The target is a lactonase family protein from Bacteroidota.

Target sequence: MHLSADGKFLYASNRGDANNIAIYRVNKTDGKLTIVGFQPVLGKAPRNFSIDPSGKFLLCANQDSNEIVIFKRNKNTGLLTDTGKRIDIPKPVCIKWVKK

Starting binder sequence: MSDLELVRRELERRLPIEEIEVDEEERRIRFRLRSGRRYFLSVSRPIIDALDEGEDLDGEGEYIPLALVRVDEEEPPENELSRREVREILRRL

The predicted pose of the binder on its target:
Amino acid sequence: MHLSADGKFLYASNRGDANNIAIYRVNKTDGKLTIVGFQPVLGKAPRNFSIDPSGKFLLCANQDSNEIVIFKRNKNTGLLTDTGKRIDIPKPVCIKWVKK
Amino acid sequence: MSDLELVRRELERRLPIEEIEVDEEERRIRFRLRSGRRYFLSVSRPIIDALDEGEDLDGEGEYIPLALVRVDEEEPPENELSRREVREILRRL
């Protein structure tokens, strides 16, 4: 699960469906979650996904299709759009951002 | 200090590493944890390049993107990390 930096959206893929990212809006007052969409991961065996530090992109590590899929993230709706960009890397399991 | 050296220092500070090697030319860090498991970590310029859409990208100056890949030892068993091991590595970085 990953919460957006502004706390407005939550992204999850751990409900036994390894092929989708569920997108939830977070109610600011009571923390309740409302489903706003699902995004296919567009690959096989997603092991991890990560929102970049700017919040503009979500990267999904698809272990068995040997790629990281890059989505553009709409900060206002939380929805994801496939950029068409892929990073070819064998069996990615995790994406991390290390601050300098 | 290079990006790889920064990442190496963070790995050594946060993880129970027994062996670690930095390959500047291939932009890889190979390490072995106290458990005996081996990993390599690719500091991926392709991640930076793919996100470079002008001045809106943020990661070139402030963050180093990493893609962690598990490396089997000389006799590769499984290509999967356990969920616990992945979470521990991420928590420590």
């Amino acid at each position: 699960m990953h919460l957006s930096a502004d706390g407005k959206f939550l992204y999850a893929s751990n409900r036994g469906d390894a092929n989708n990212i569920a997108i939830y809006r977070v109610n600011k007052t009571d923390g309740k979650l409302t489903i706003v969409g699902f995004q296919p991961v567009l690959g096989k065996a997603p092991r991890n996904f990560s929102i970049d530090p700017s919040g503009k992109f979500l990267l999904c590590a698809n272990q068995d299709s040997n790629e990281i899929v890059i989505f553009k993230r709409n900060k206002n709706t939380g929805l994801l759009t496939d950029t068409g960009k892929r990073i070819d890397i064998p069996k990615p399991v995790c994406i991390k951002w290390v601050k300098k | 200090m290079s990006d790889l050296e920064l990442v190496r220092r963070e790995l050594e500070r946060r993880l129970p590493i027994e062996e670690i090697e930095v390959d500047e030319e291939e932009r890889r860090i190979r390490f072995r944890l106290r458990s005996g498991r081996r990993y390599f970590l690719s500091v991926s310029r392709p991640i930076i390049d793919a996100l470079d859409e002008g001045e809106d990208l943020d990661g070139e100056g402030e963050y180093i993107p990493l893609a962690l890949v598990r490396v089997d030892e000389e006799e590769p068993p499984e290509n999967e990390l356990s969920r616990r091991e992945v979470r521990e590595i991420l928590r420590r970085l």

All structures and effects on binding here are computed rather than measured, and may not hold in reality.

The binder mutant L51R+L57M is predicted to be harmful. In the starting design, both loop leucines lie against target F57, and L51 also reaches target I70. The mutant cannot be placed on the target with confidence. A charged arginine may suit this greasy patch poorly, though neither swap is tested alone.

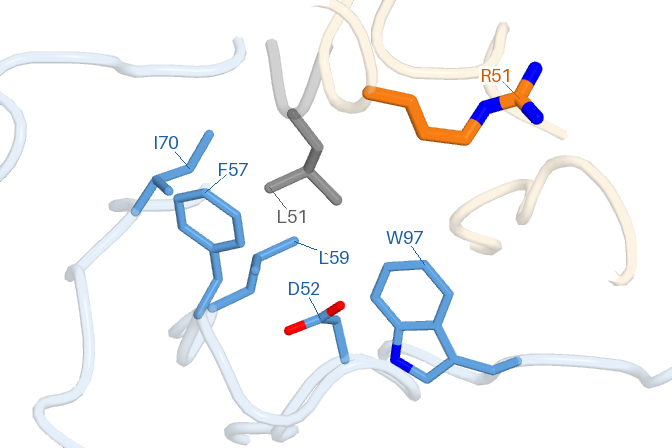
L51R, overlaid on the earlier pose, is shown with the old side chain in gray, the new one in orange and target D52, F57, L59, I70 and W97 in blue. In every panel, a dashed line is a polar contact in that particular model; a bond that most other predictions lack is treated as absent in the text.

D3L+L93N is computed to be unfavorable. Binder D3, in the first helix, forms a salt bridge with target K100, while binder L93 only grazes target K96. No reliable pose emerges for the mutant. Leucine cannot pair with a lysine's charge, which may be part of the cost.

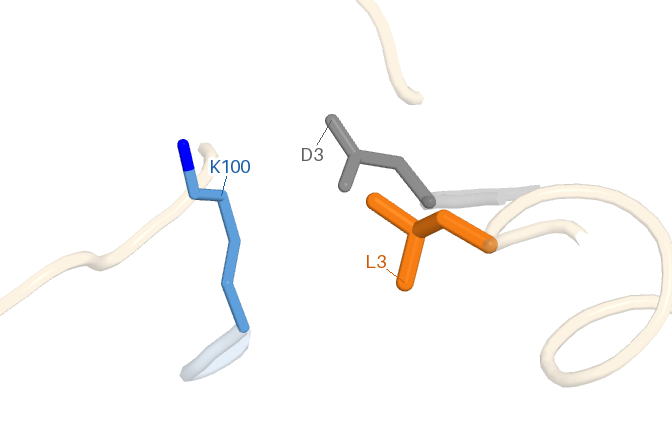
D3L is shown beside target K100.

For L68P+E80M, the predicted effect is harmful. Binder L68, in strand 4, makes backbone hydrogen bonds and side-chain contacts with target V93 and C94, whereas binder E80 has no lasting contact. The mutant's placement is uncertain. Proline lacks a backbone NH and probably disrupts the strand pairing.

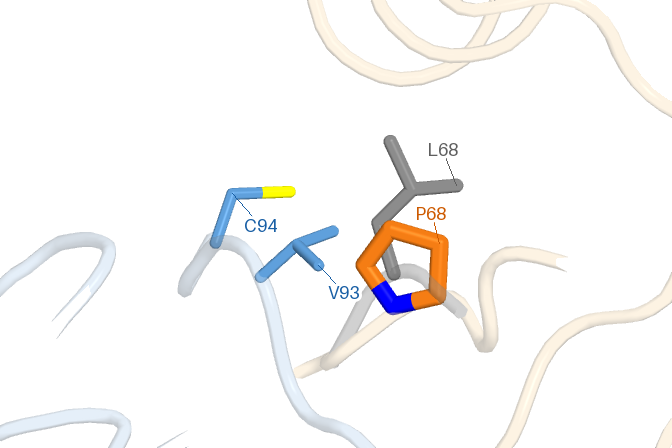
L68P is shown with target V93 and C94.

L6E+A67F comes out as unfavorable in the computation. Binder L6 has no stable hold on the target, and A67, in strand 4, just brushes target I68, I89 and C94. Again no dependable pose results. Phenylalanine could crowd the interface, or glutamate could unsettle the first helix, but the contacts do not decide this.

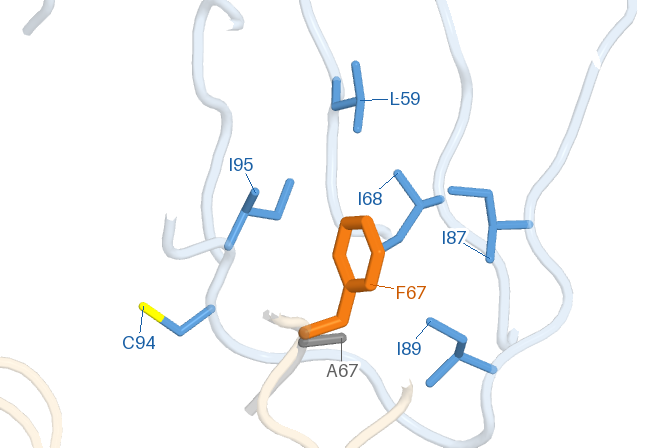
A67F is shown among target L59, I68, I87, I89, C94 and I95.

L66I+V69S is predicted to be very helpful. Both swaps lie in strand 4. Like the leucine, binder I66 pairs its backbone with target K96 and rests against K96 and V98. Binder S69 trades valine's contact with target I89 for a hydrogen bond to the backbone of target P90. Further along, binder R70 gains contact with target V93, and binder D72 a salt bridge to target K91, suggesting that this end of the strand seats better. This mutant becomes the current lead.

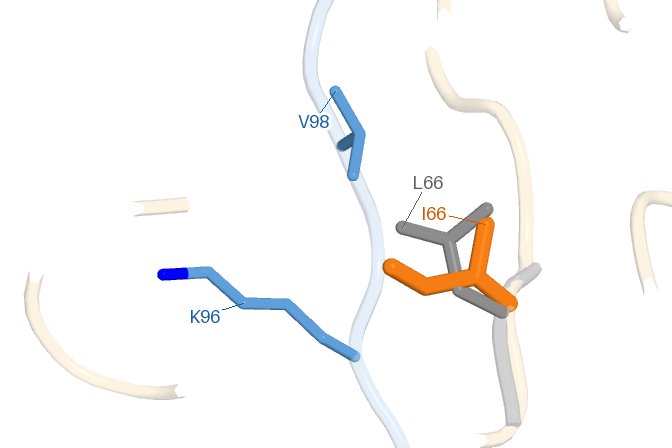
L66I is shown with target K96 and V98.

On that background, Y63V+V86M is predicted to be harmful. Binder Y63, in strand 4, spans target P53, W97 and K99, and the shorter valine no longer reaches K99. In helix 3, methionine gives up the contact that binder V86 makes with target V93. The salt bridge from binder D72 also goes, so several losses may contribute.

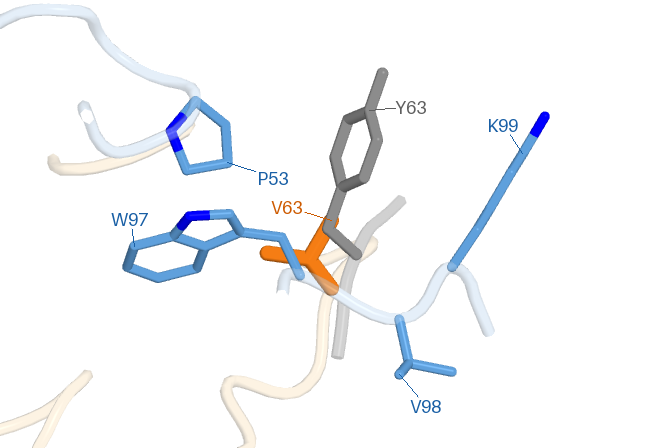
Y63V is shown with target P53, W97, V98 and K99.

The computed effect of D3I+F40L is strongly unfavorable. The swaps remove the acid that pairs with target K100 and the strand 3 ring that lies against target P90. The mutant has no trustworthy pose, and either loss could be responsible.

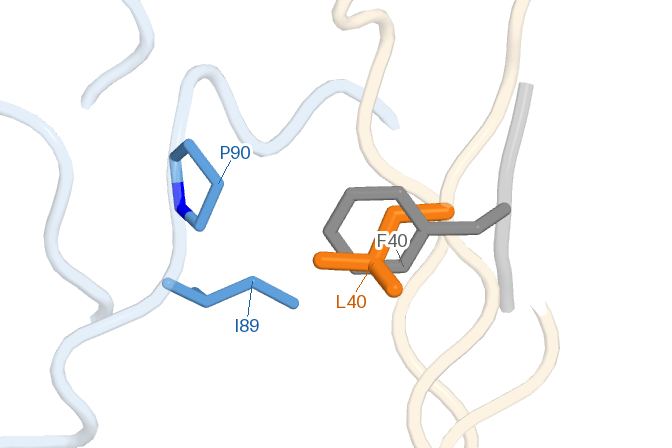
F40L is shown near target I89 and P90.

S69N+L93T is predicted to be very harmful. Binder N69 retains serine's hydrogen bond to target P90 and adds contact with target I89, but binder T93 loses the leucine's backbone hydrogen bond to target K96. Salt bridges from binder D72 to target K91 and from binder E78 to target R47 also disappear. Keeping the bond to P90 is evidently not enough.

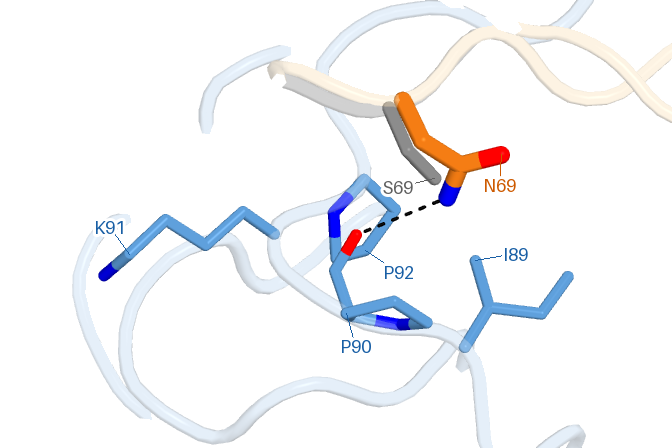
S69N is shown with target I89, P90, K91 and P92.

L57I+L90E is computed to be favorable. In the binder loop, L57 touches only target F57, while isoleucine also reaches target D52 and L59. In helix 3, binder E90 keeps the contact with target C94 and the backbone hydrogen bond to target K96, and its carboxylate adds a hydrogen bond to target N48. Binder E62 gains a salt bridge to target K99. Broader packing and a new polar partner may both help. These swaps join L66I+V69S in the current lead.

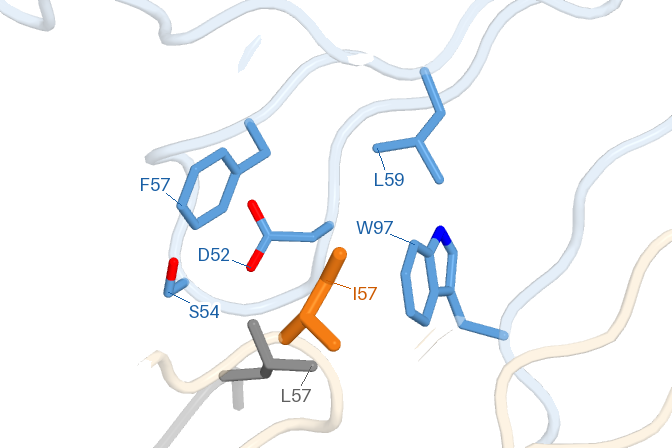
L57I is shown with target D52, S54, F57, L59 and W97.

The prediction for P46K+E62Q is a harmful effect. Position 46, in binder helix 2, hardly meets the target as either residue. In the loop, binder Q62 preserves the backbone pairing with target K100 but loses glutamate's packing and salt bridge with target K99. The missing charge is a plausible cause.

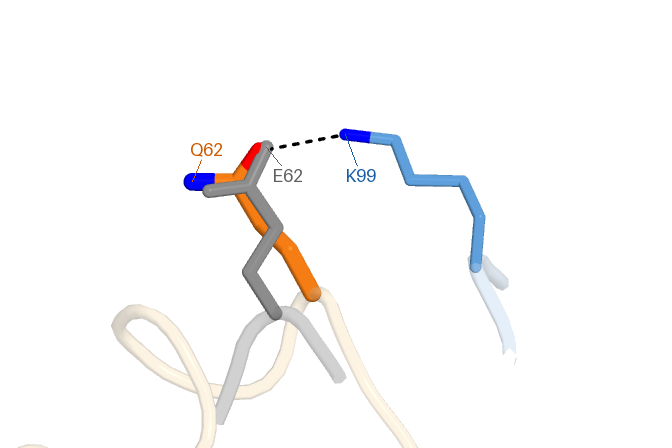
E62Q is shown beside target K99.

D3Y+G59S is computed to be highly unfavorable. Tyrosine finds nothing to replace the salt bridge from binder D3 to target K100, and binder S59 loses glycine's faint contact with target P53. The bridge from binder D52 to target K85 goes too. Serine may distort the loop, so the cost cannot be assigned to position 3 alone.

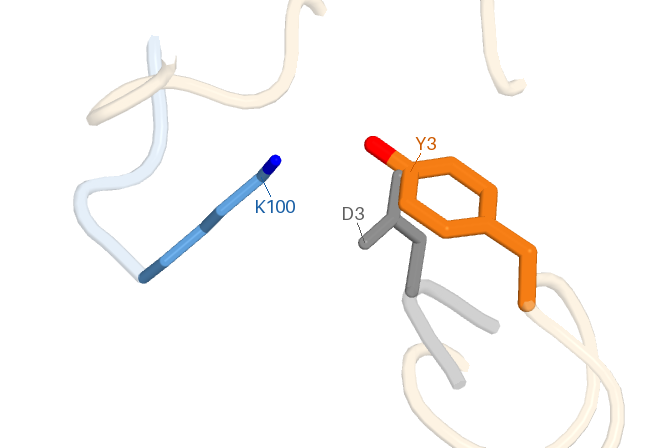
D3Y is shown beside target K100.

I66L+R70V is predicted to be harmless, with no real gain, and the current lead stays. Binder L66 keeps the backbone pairing with target K96 and the contact with V98, but its side chain no longer leans on K96. Binder V70 matches arginine's backbone bond to target K91 and its packing against K91 and V93, while binder E73 gains a salt bridge to K91. The tolerance of leucine hints that V69S drives the earlier gain, although no mutant isolates it.

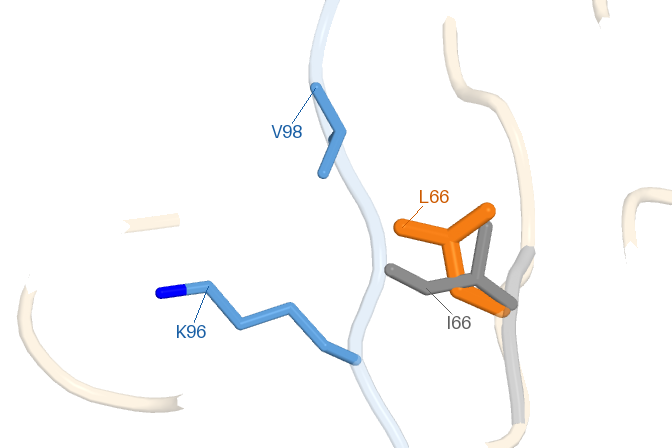
I66L is shown with target K96 and V98.

Y63W+R70Q is predicted to be severely harmful. Binder W63 meets the same target residues as tyrosine: P53, W97, V98 and K99. Binder Q70 still pairs with the backbone of target K91 and touches V93, but no longer packs against K91. Such a small shift in contacts does not explain so large a drop.

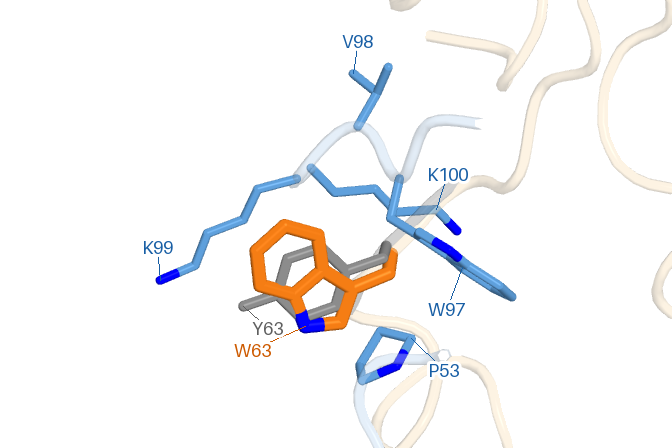
Y63W is shown with target P53, W97, V98, K99 and K100.

With D56S+L68A, the computed effect is unfavorable. Binder loop position 56 only skims the target before and after. Binder A68 keeps the backbone bonds to target V93 and C94 but loses leucine's packing against them, suggesting that the side chain matters as well as the strand pairing.

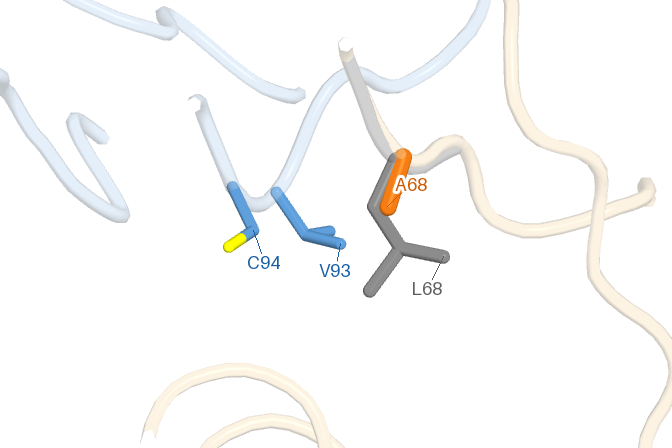
L68A is shown with target V93 and C94.

I47A+D58N is predicted to be harmful. Binder I47, in helix 2, sits against target I87, and alanine is too short to maintain that contact. Binder position 58 merely shifts from grazing target P53 to grazing W97. The lost hydrophobic contact is the likelier cause.

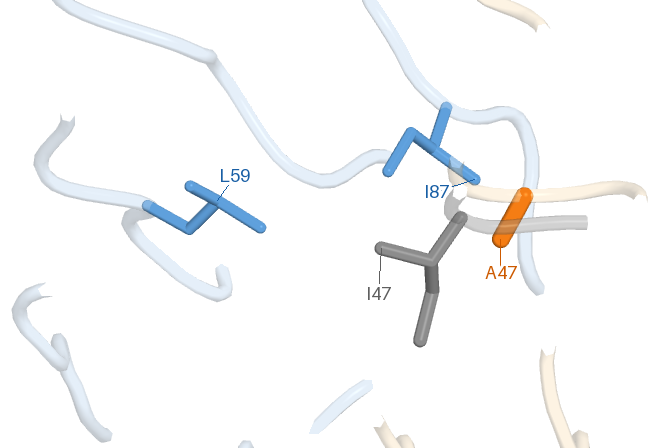
I47A is shown with target L59 and I87.

The mutant E10Y+S42R is computed to be unfavorable. In helix 1, binder Y10 settles against target V98, which glutamate scarcely reaches. In strand 3, binder R42 loses serine's light touch on target I89. Meanwhile binder I57 loses contact with target L59, and binder L68 with target V93 and C94. These losses may outweigh the new contacts.

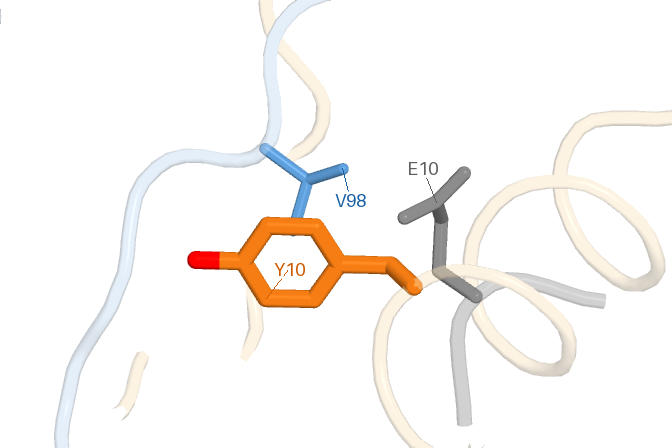
E10Y is shown beside target V98.

A strongly harmful effect is predicted for Y63L+I66D. In the current lead, binder Y63 and I66 together cover target P53 and the stretch from K96 to K99. The mutant yields no credible pose. Leucine offers less surface than the ring, and aspartate puts a charge where a hydrophobic side chain meets V98, so both could hurt.

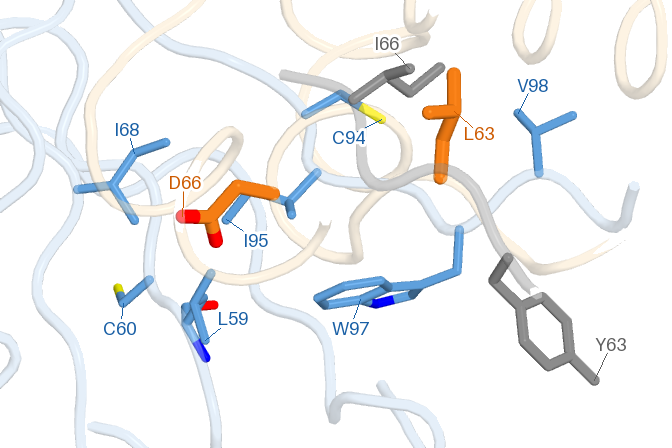
Y63L+I66D, overlaid on the earlier pose, is shown with target L59, C60, I68, C94, I95, W97 and V98.

I57P+E90M is computed to be very unfavorable. Proline at binder position 57 abandons the contacts with target D52, F57 and L59. Binder M90 still touches target C94 and bonds through its backbone to K96, but loses the hydrogen bond to target N48. The bridge from binder D52 to target K85 also disappears, possibly because proline reshapes the loop.

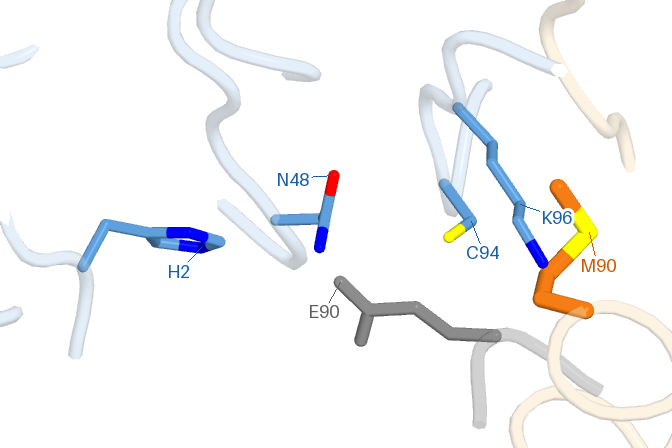
E90M is shown with target H2, N48, C94 and K96.

The best design overall is L57I+L66I+V69S+L90E, which has a confidently modelled interface and is predicted to be far more favorable than the start.

Final binder sequence: MSDLELVRRELERRLPIEEIEVDEEERRIRFRLRSGRRYFLSVSRPIIDALDEGEDIDGEGEYIPIALSRVDEEEPPENELSRREVREIERRL

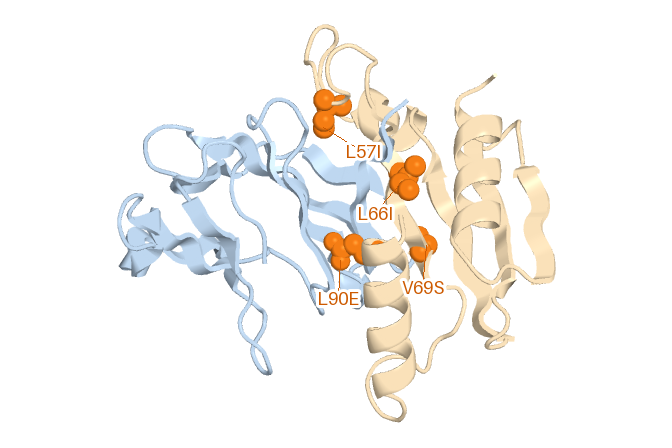
The final complex is shown with the target in pale blue, the binder in pale orange and the side chains that differ from the start as orange spheres.

The predictions favor a binder whose strand 4 pairs with the target's C-terminal stretch, from K91 to K100. Along that strand, they favor tyrosine at 63 against target P53 and W97, isoleucine or leucine at 66 against target V98, leucine at 68 against target V93 and C94, and serine at 69 bonding to target P90. Binder position 70 appears to accept arginine or valine, both of which lie against target K91.

Around the strand, the favored design sets hydrophobic side chains on nonpolar target surfaces: binder F40 on P90, I47 on I87, L51 and I57 on F57, and V86 on V93. Its acids meet polar partners, with binder D3 at target K100, D52 at K85, E62 at K99 and E90 at N48.

The predictions argue against proline at binder positions 57 and 68, a charge at 51 or 66, smaller side chains at 47, 63 or 68, and neutral ones at 3 or 62. Extra bulk at 63, 67 or 69 also appears only in unfavorable mutants. Because every swap is tested with a partner, each of these preferences remains an inference.